# Shaping a nanobody against a biotin attachment protein

The target, a biotin attachment protein: MAEYTVVLPQYGMGMQDGEIVRWLKQPGDVVNEGDTLVEVEAAKTTVEVPSPVSGTLTRIVAEVGETIDVRAPIAIIETA

The starting binder, a nanobody: QVQLVESGGGLVQPGGSLRLSCAASGFTSLIEVIAWFRQAPGKEREGVSWLNIEGGRATYVDSVKDRFTISRHNANNTVYLQMNMLKPEDTAIYYCAAALPDENSGGYIIFSYWGQGTQVTVSS

In silico complex, binder last:
Amino acid sequence: MAEYTVVLPQYGMGMQDGEIVRWLKQPGDVVNEGDTLVEVEAAKTTVEVPSPVSGTLTRIVAEVGETIDVRAPIAIIETA
Amino acid sequence: QVQLVESGGGLVQPGGSLRLSCAASGFTSLIEVIAWFRQAPGKEREGVSWLNIEGGRATYVDSVKDRFTISRHNANNTVYLQMNMLKPEDTAIYYCAAALPDENSGGYIIFSYWGQGTQVTVSS
Repeated sequence: MAEYTVVLPQYGMGMQDGEIVRWLKQPGDVVNEGDTLVEVEAAKTTVEVPSPVSGTLTRIVAEVGETIDVRAPIAIIETA
Repeated sequence: QVQLVESGGGLVQPGGSLRLSCAASGFTSLIEVIAWFRQAPGKEREGVSWLNIEGGRATYVDSVKDRFTISRHNANNTVYLQMNMLKPEDTAIYYCAAALPDENSGGYIIFSYWGQGTQVTVSS
């Protein structure tokens, strides 16, 4: 079992942060690589953050309404 | 390439405080994130706090939020975990871990360097 620390990816040159708009997955959900985990607002645009791996989303560490720096943790996914 | 040594663990009563230290050496300028993980007996190791070196952003899991504080002293390459209002469920071996940038992992962090751990026991 491996633990992946999911981070806010940088989607554009100059992006420094994004605001968590809503989570589409909850702790306990099985996710596949590419599934949208969360919607984030950056530079007045809503972007979808995909799961980087397949596994179980076990924790959310970035709550709706928080502004999160690029490369900062947002969720934990564990693989079997 | 990077060596991590934890210290500061011990036995403390519920409600007490401890300050853990993680001394980093080697190619420390390459570190992107320092994190604290813990492993209680019979449980999987879990991350509890992360510090992004650039920008200084601290992140915590809910169970330790407002009780634990991660910080860094740049002059001596030491990261601290201040643990207040300790509870019996905080009993674990605490590990310091470091991640370097990886161009193929834009959506997640890989922790490649680990300390040996320091025991924290919260018991009356």

Residues are numbered sequentially along each chain, without an antibody numbering scheme. All structures here are computer models, and the effects on binding are predicted from them rather than measured.

The site spans strands and loops. The binder's third complementarity-determining loop, CDR3, runs along the target strand from Tyr4 to Val7, near target Pro52. CDR2 covers a nonpolar patch around target Pro73 and reaches the target's acidic Glu66 and Asp69. All three binder loops meet target Arg71.

Each variant mutates the best design so far, initially the starting nanobody, and is compared with it.

## CDR3 and its neighboring loops

Problem: What happens with Glu32Asp in CDR1 and Tyr108His in CDR3?

Solution: The pair is predicted to impair binding severely. Glu32 forms a salt bridge with target Arg71, while Tyr108 rests against target Tyr4 and Pro52 and hydrogen-bonds through its backbone to target Arg71. The variant cannot be placed reliably, so its contacts are unknown. Aspartate may be too short for the bridge, or histidine too polar for the packing.

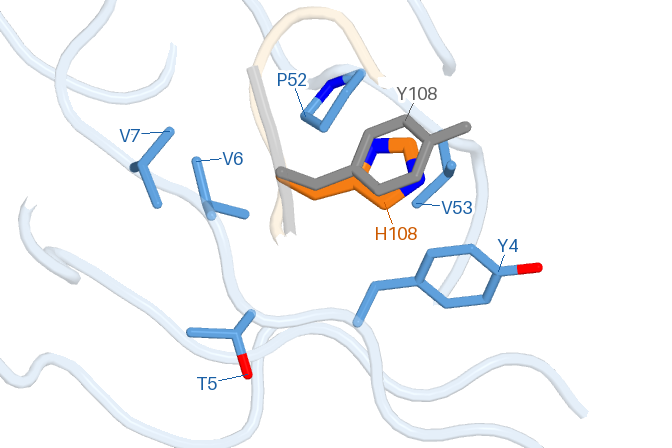
Tyr108His near target Tyr4 and Pro52, with the old side chain gray, the new one orange and target residues blue. In every panel, a dashed line is a polar contact in that particular model; the text goes by what most predictions agree on, which may be fewer bonds.

Problem: How does Asn52Leu in CDR2 fare alongside Tyr108Glu?

Solution: It is predicted to be very damaging, and no dependable bound structure emerges. Asn52 hydrogen-bonds to the backbone of target Arg71 and touches target Ala72. Leucine's side chain cannot make that bond, and glutamate would bring a charge to the surface covered by the binder's tyrosine ring. Either could be costly.

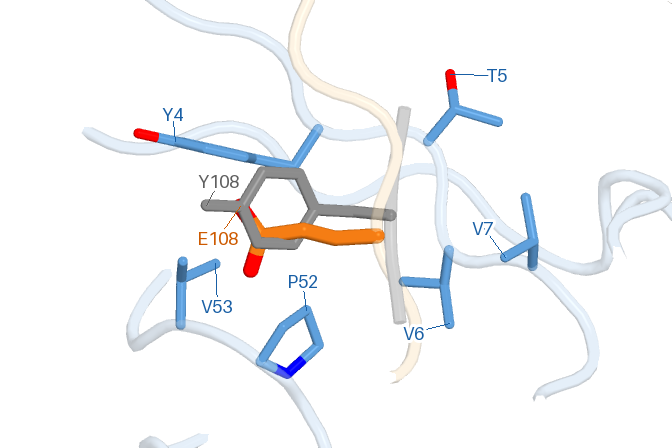
Tyr108Glu beside target Tyr4, Pro52 and Val53.

Problem: What follows from Thr59Tyr in CDR2 with Tyr108Leu?

Solution: Binding is predicted to diminish sharply, with the binder's placement uncertain. The small Thr59 fits against target Val61 and Pro73, where tyrosine may be too bulky. Leucine keeps position 108 hydrophobic but lacks a flat ring to lay against the target.

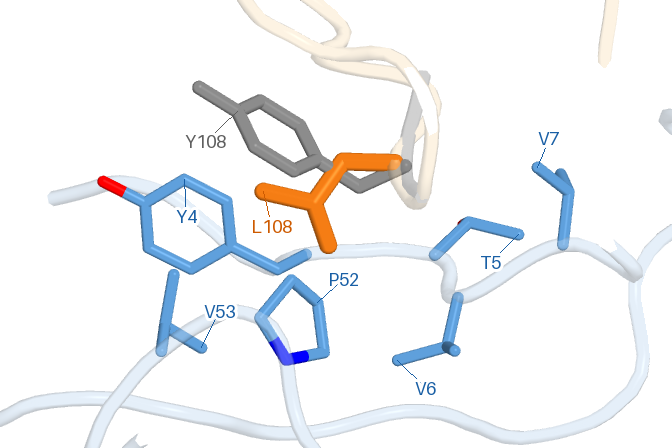
Tyr108Leu with target Tyr4 through Val7 and Pro52.

Problem: Suppose both mutations fall in CDR2, as Trp50Asn and Thr59Glu do. What then?

Solution: This variant is predicted to impair binding greatly. Trp50 spreads over target Thr5, Pro73 and Ile76, next to binder Thr59. There is no trustworthy model of the new contacts, but a small amide and a charged carboxylate are plausibly poor covers for this largely nonpolar patch.

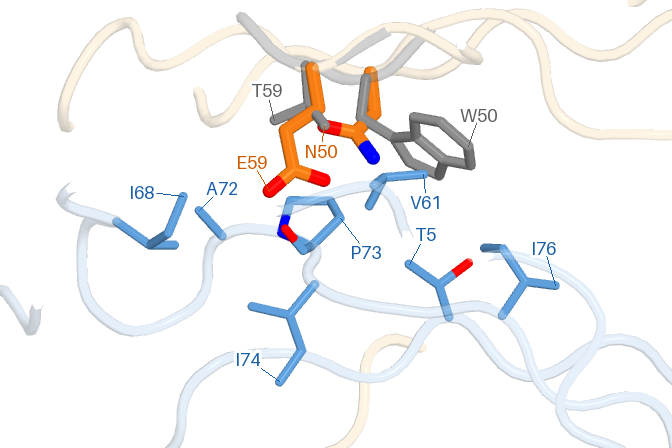
Trp50Asn and Thr59Glu, overlaid on the earlier design's pose, near target Thr5, Val61, Pro73 and Ile76.

## Along the target strand

Problem: What do the adjacent CDR3 mutations Tyr108Ile and Ile109Thr do?

Solution: They are predicted to be highly damaging. Ile109 pairs its backbone with target Thr5 and lies against target Thr5 and Val7. Threonine could keep the backbone bond but offers less nonpolar surface, while isoleucine at 108 removes the ring. These are inferences, since the variant has no clear bound arrangement.

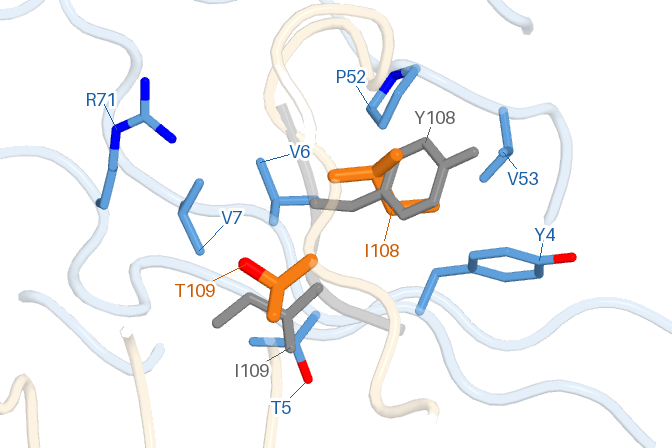
Tyr108Ile and Ile109Thr near target Tyr4, Thr5, Val7 and Pro52.

Problem: How does exchanging aromatics, with Tyr108Phe and Phe111Trp, affect binding?

Solution: The exchange is predicted to diminish binding greatly, leaving no reliable complex. Position 108 loses only its hydroxyl, and Phe111, which just grazes target Thr5, grows larger. The hydroxyl may matter, or tryptophan may distort CDR3; this pair cannot distinguish the two.

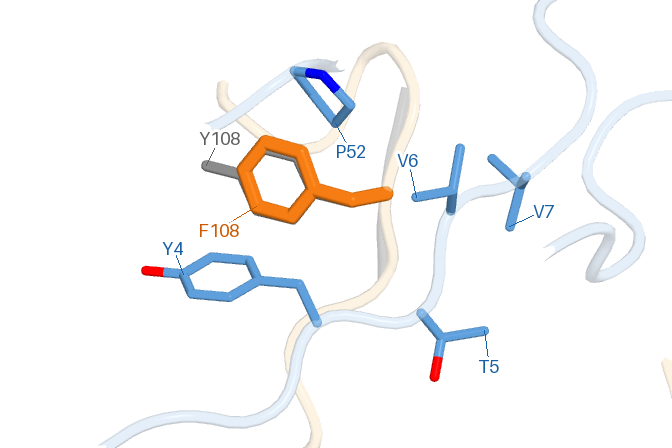
Tyr108Phe beside target Tyr4 and Pro52.

Problem: What is the effect of Gly107Asp with Phe111Leu?

Solution: Predicted binding is badly impaired. Gly107 makes a backbone-to-backbone hydrogen bond with target Val7. The new geometry is unresolved, but aspartate would place a charge near nonpolar target residues, and leucine might support the loop less well than Phe111.

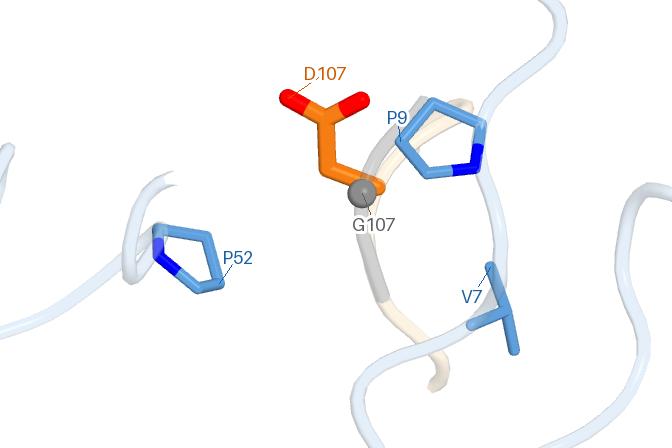
Gly107Asp near target Val7, Pro9 and Pro52.

Problem: Where does Glu32Phe with Tyr108Lys lead?

Solution: The combination is predicted to be severely damaging and yields no convincing placement. Phenylalanine cannot form the salt bridge to target Arg71, and lysine substitutes a flexible, charged chain for the ring beside target Tyr4. The starting nanobody remains the best design so far.

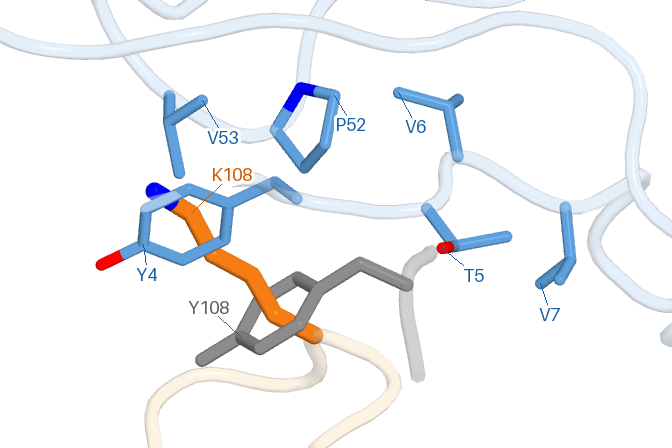
Tyr108Lys, overlaid on the earlier design's pose, near target Tyr4 and Pro52.

Problem: What about Ala99Ser and Gly107Tyr, both in CDR3?

Solution: They are predicted to improve binding, and both are carried forward. Tyr107 keeps the backbone bond to target Val7 and adds packing against target Pro9, Pro50 and Pro52. Aromatic faces suit proline rings, which may explain the gain, although Ser99 could contribute despite having no steady target contact.

Elsewhere, binder Lys65 gains a salt bridge to target Glu66, and binder Gly47 a backbone hydrogen bond to target Arg59. Binder Trp50 loses touch with target Thr5 and Ile76, as does binder Glu44 with target Met1.

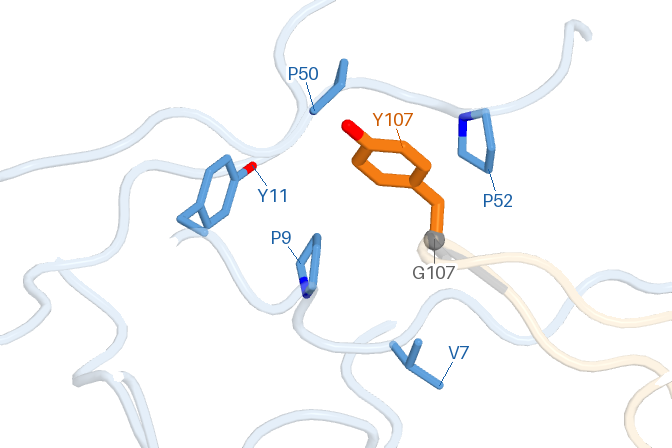
Gly107Tyr with target Val7, Pro9, Pro50 and Pro52.

## The margins of CDR2 and CDR3

Problem: What happens when Gly55Thr in CDR2 accompanies the reversal Ser99Ala?

Solution: This is predicted to diminish binding steeply, so the variant is dropped. Neither position steadily touches the target before or after. Binder Asn52 and Gly106 lose their hydrogen bonds to target Arg71, and binder Gly47 its bond to target Arg59, though some packing appears on target Thr5 and Val53. An indirect effect on loop shape is possible.

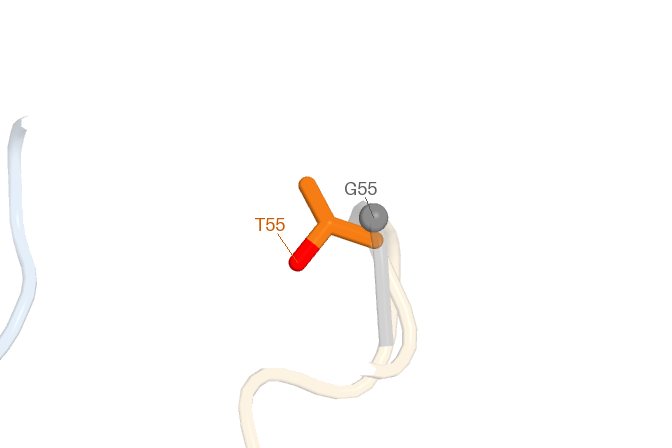
Gly55Thr, with no target residue close enough to be drawn.

Problem: And if Gly55Thr is paired instead with Gly106Glu in CDR3?

Solution: The pair is predicted to be advantageous and joins the best design so far. The contacts do not explain why. Thr55 makes no steady contact, Glu106 only brushes target Val7, Pro9 and Arg71 where glycine had a backbone bond to that arginine, and binder Asn52 loses its bond there too. Since Thr55 is acceptable here, losing Ser99 may have hurt the previous variant, unless Glu106 offsets a cost of Thr55.

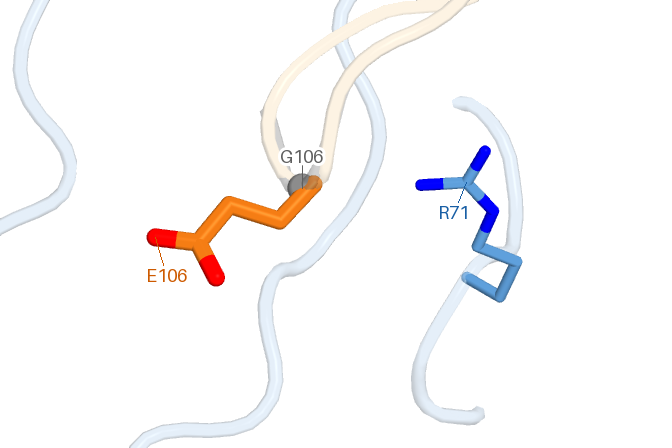
Gly106Glu beside target Arg71.

## Facing target Tyr4 and the prolines

Problem: How do Tyr107Ile and Tyr108His fare together?

Solution: They are predicted to impair binding heavily. Ile107 retains the backbone bond to target Val7 and contact with target Pro9 and Pro52, but no longer reaches target Pro50. His108 still meets target Tyr4 and Pro52. Smaller side chains may touch much the same partners while covering them less fully.

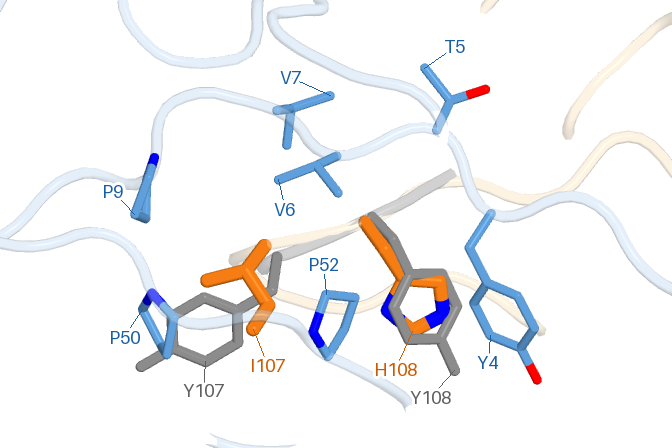
Tyr107Ile and Tyr108His near target Tyr4, Pro9, Pro50 and Pro52.

Problem: What results from Glu32Tyr with Tyr108Met?

Solution: These mutations are predicted to be very damaging. Met108 keeps contact with target Tyr4 and Pro52 and adds target Val53, while binder Phe37 and Trp50 pick up target Glu3 and Thr5, respectively. Tyr32, however, hardly reaches target Arg71. The lost salt bridge, the lost ring at 108, or both seem to outweigh the extra packing.

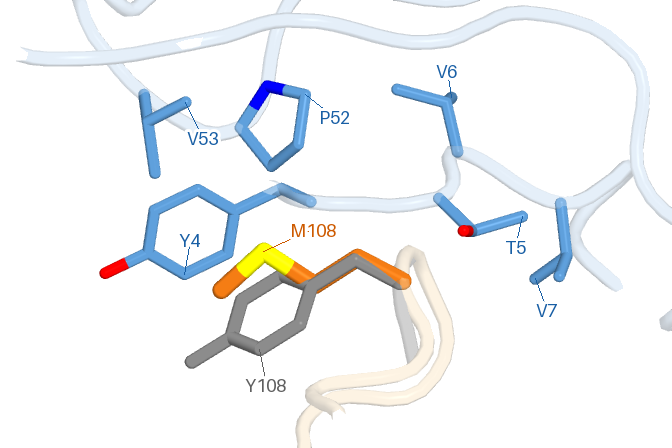
Tyr108Met with target Tyr4, Pro52 and Val53.

Problem: What do Tyr108Ser and Ile110Pro do to binding?

Solution: They are predicted to diminish it drastically, and the best design so far stands. Both original side chains lean on target Tyr4. The variant's position is uncertain, but serine offers little packing surface, and proline may bend the backbone next to binder Ile109, which pairs with the target strand.

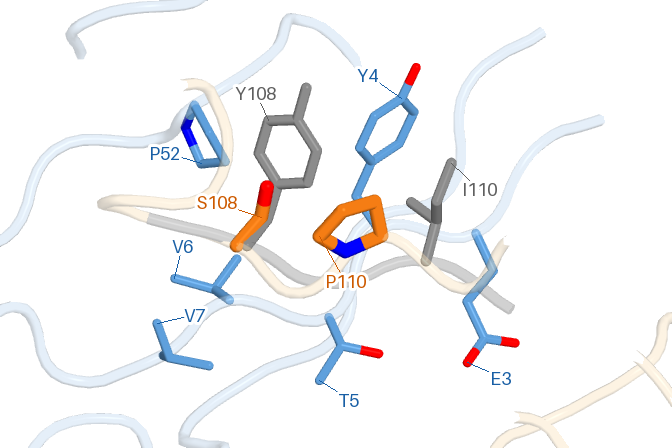
Tyr108Ser and Ile110Pro near target Glu3 through Val7 and Pro52.

## Around target Asp69

Problem: In CDR2, what comes of the reversal Thr55Gly together with Arg57Asn?

Solution: The variant is predicted to boost binding, and both mutations are kept. Arg57 had a salt bridge to target Asp69 and a hydrogen bond to the backbone of target Val70, whereas Asn57 simply rests against that aspartate. Meanwhile, binder Asn52 regains its bond to the backbone of target Arg71. The restored glycine, the shorter side chain at 57, or both may let the loop settle more comfortably.

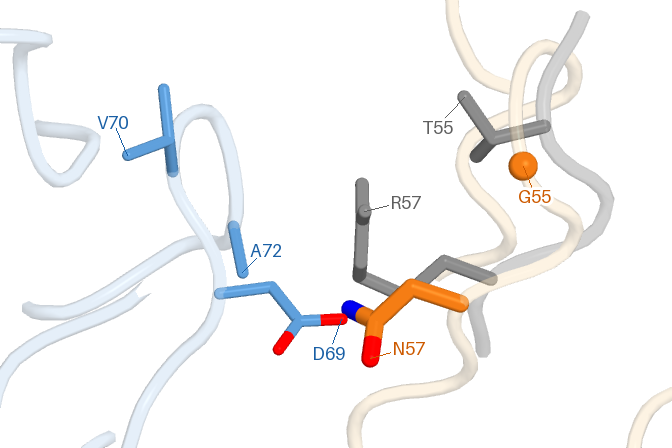
Arg57Asn and Thr55Gly near target Asp69, Val70 and Ala72.

Problem: How does Asn57Arg combine with Tyr107Phe?

Solution: The pair is predicted to be tolerated, with binding about unchanged, and is not adopted. Arg57 recovers the salt bridge to target Asp69, touches target Ile68 and bonds to the backbone of target Thr67. Binder Asp62 also no longer sits near the like charge of target Glu66. Phe107 keeps the tyrosine's contacts, suggesting that the ring matters more than the hydroxyl, though opposing effects of the two mutations could cancel.

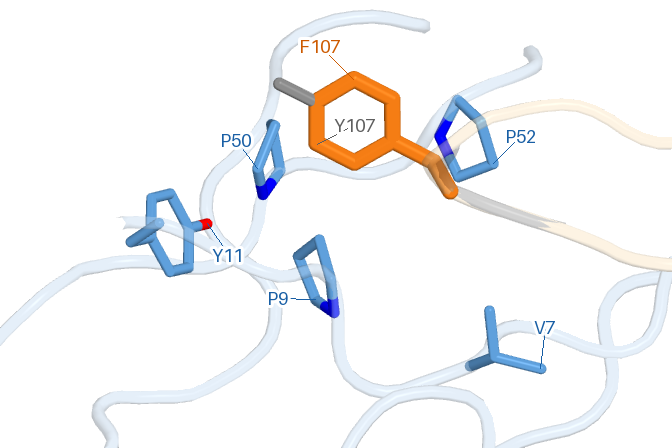
Tyr107Phe with target Val7, Pro9, Pro50 and Pro52.

## The whole interface

The best design overall carries Arg57Asn, Ala99Ser, Gly106Glu and Gly107Tyr, and is predicted to bind far better than the starting nanobody.

Its sequence: QVQLVESGGGLVQPGGSLRLSCAASGFTSLIEVIAWFRQAPGKEREGVSWLNIEGGNATYVDSVKDRFTISRHNANNTVYLQMNMLKPEDTAIYYCAASLPDENSEYYIIFSYWGQGTQVTVSS

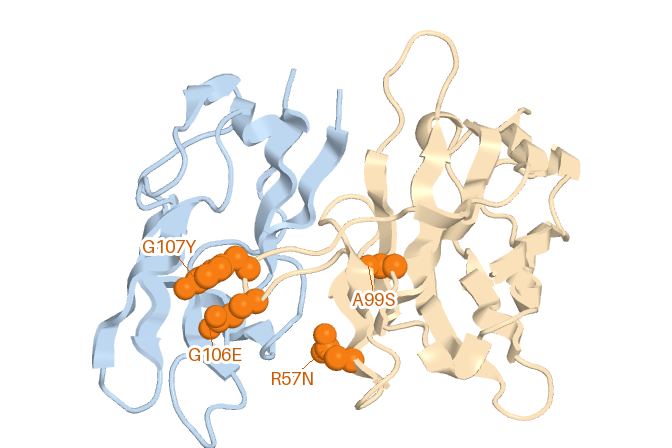
The final complex, with the target pale blue, the binder pale orange and side chains that differ from the start as orange spheres.

Because mutations came in pairs, preferences at single positions remain inferences. The predictions favor a CDR3 whose backbone pairs with target Val7 and Thr5 through binder positions 107 and 109. They favor an aromatic ring at 107 against the target prolines, tyrosine at 108 against target Tyr4 and Pro52, and nonpolar isoleucines at 109 and 110. Binder Ser99 may help indirectly.

Around target Arg71, the favored design has a salt bridge from binder Glu32 and hydrogen bonds from binder Asn52 and the backbones of Ser105 and, in the final model, Glu106. Binder Trp50 and a small Thr59 cover the patch at target Pro73. Framework residues Glu46 and Lys65 complement target Arg59 and Glu66, while a salt bridge from binder position 57 appears dispensable.

The predictions argue against removing the binder's Glu32, putting charge on the nonpolar patches, or introducing proline beside the paired backbone. Most consistently, they favor keeping binder Tyr108, since every variant that replaces it is predicted to bind far worse.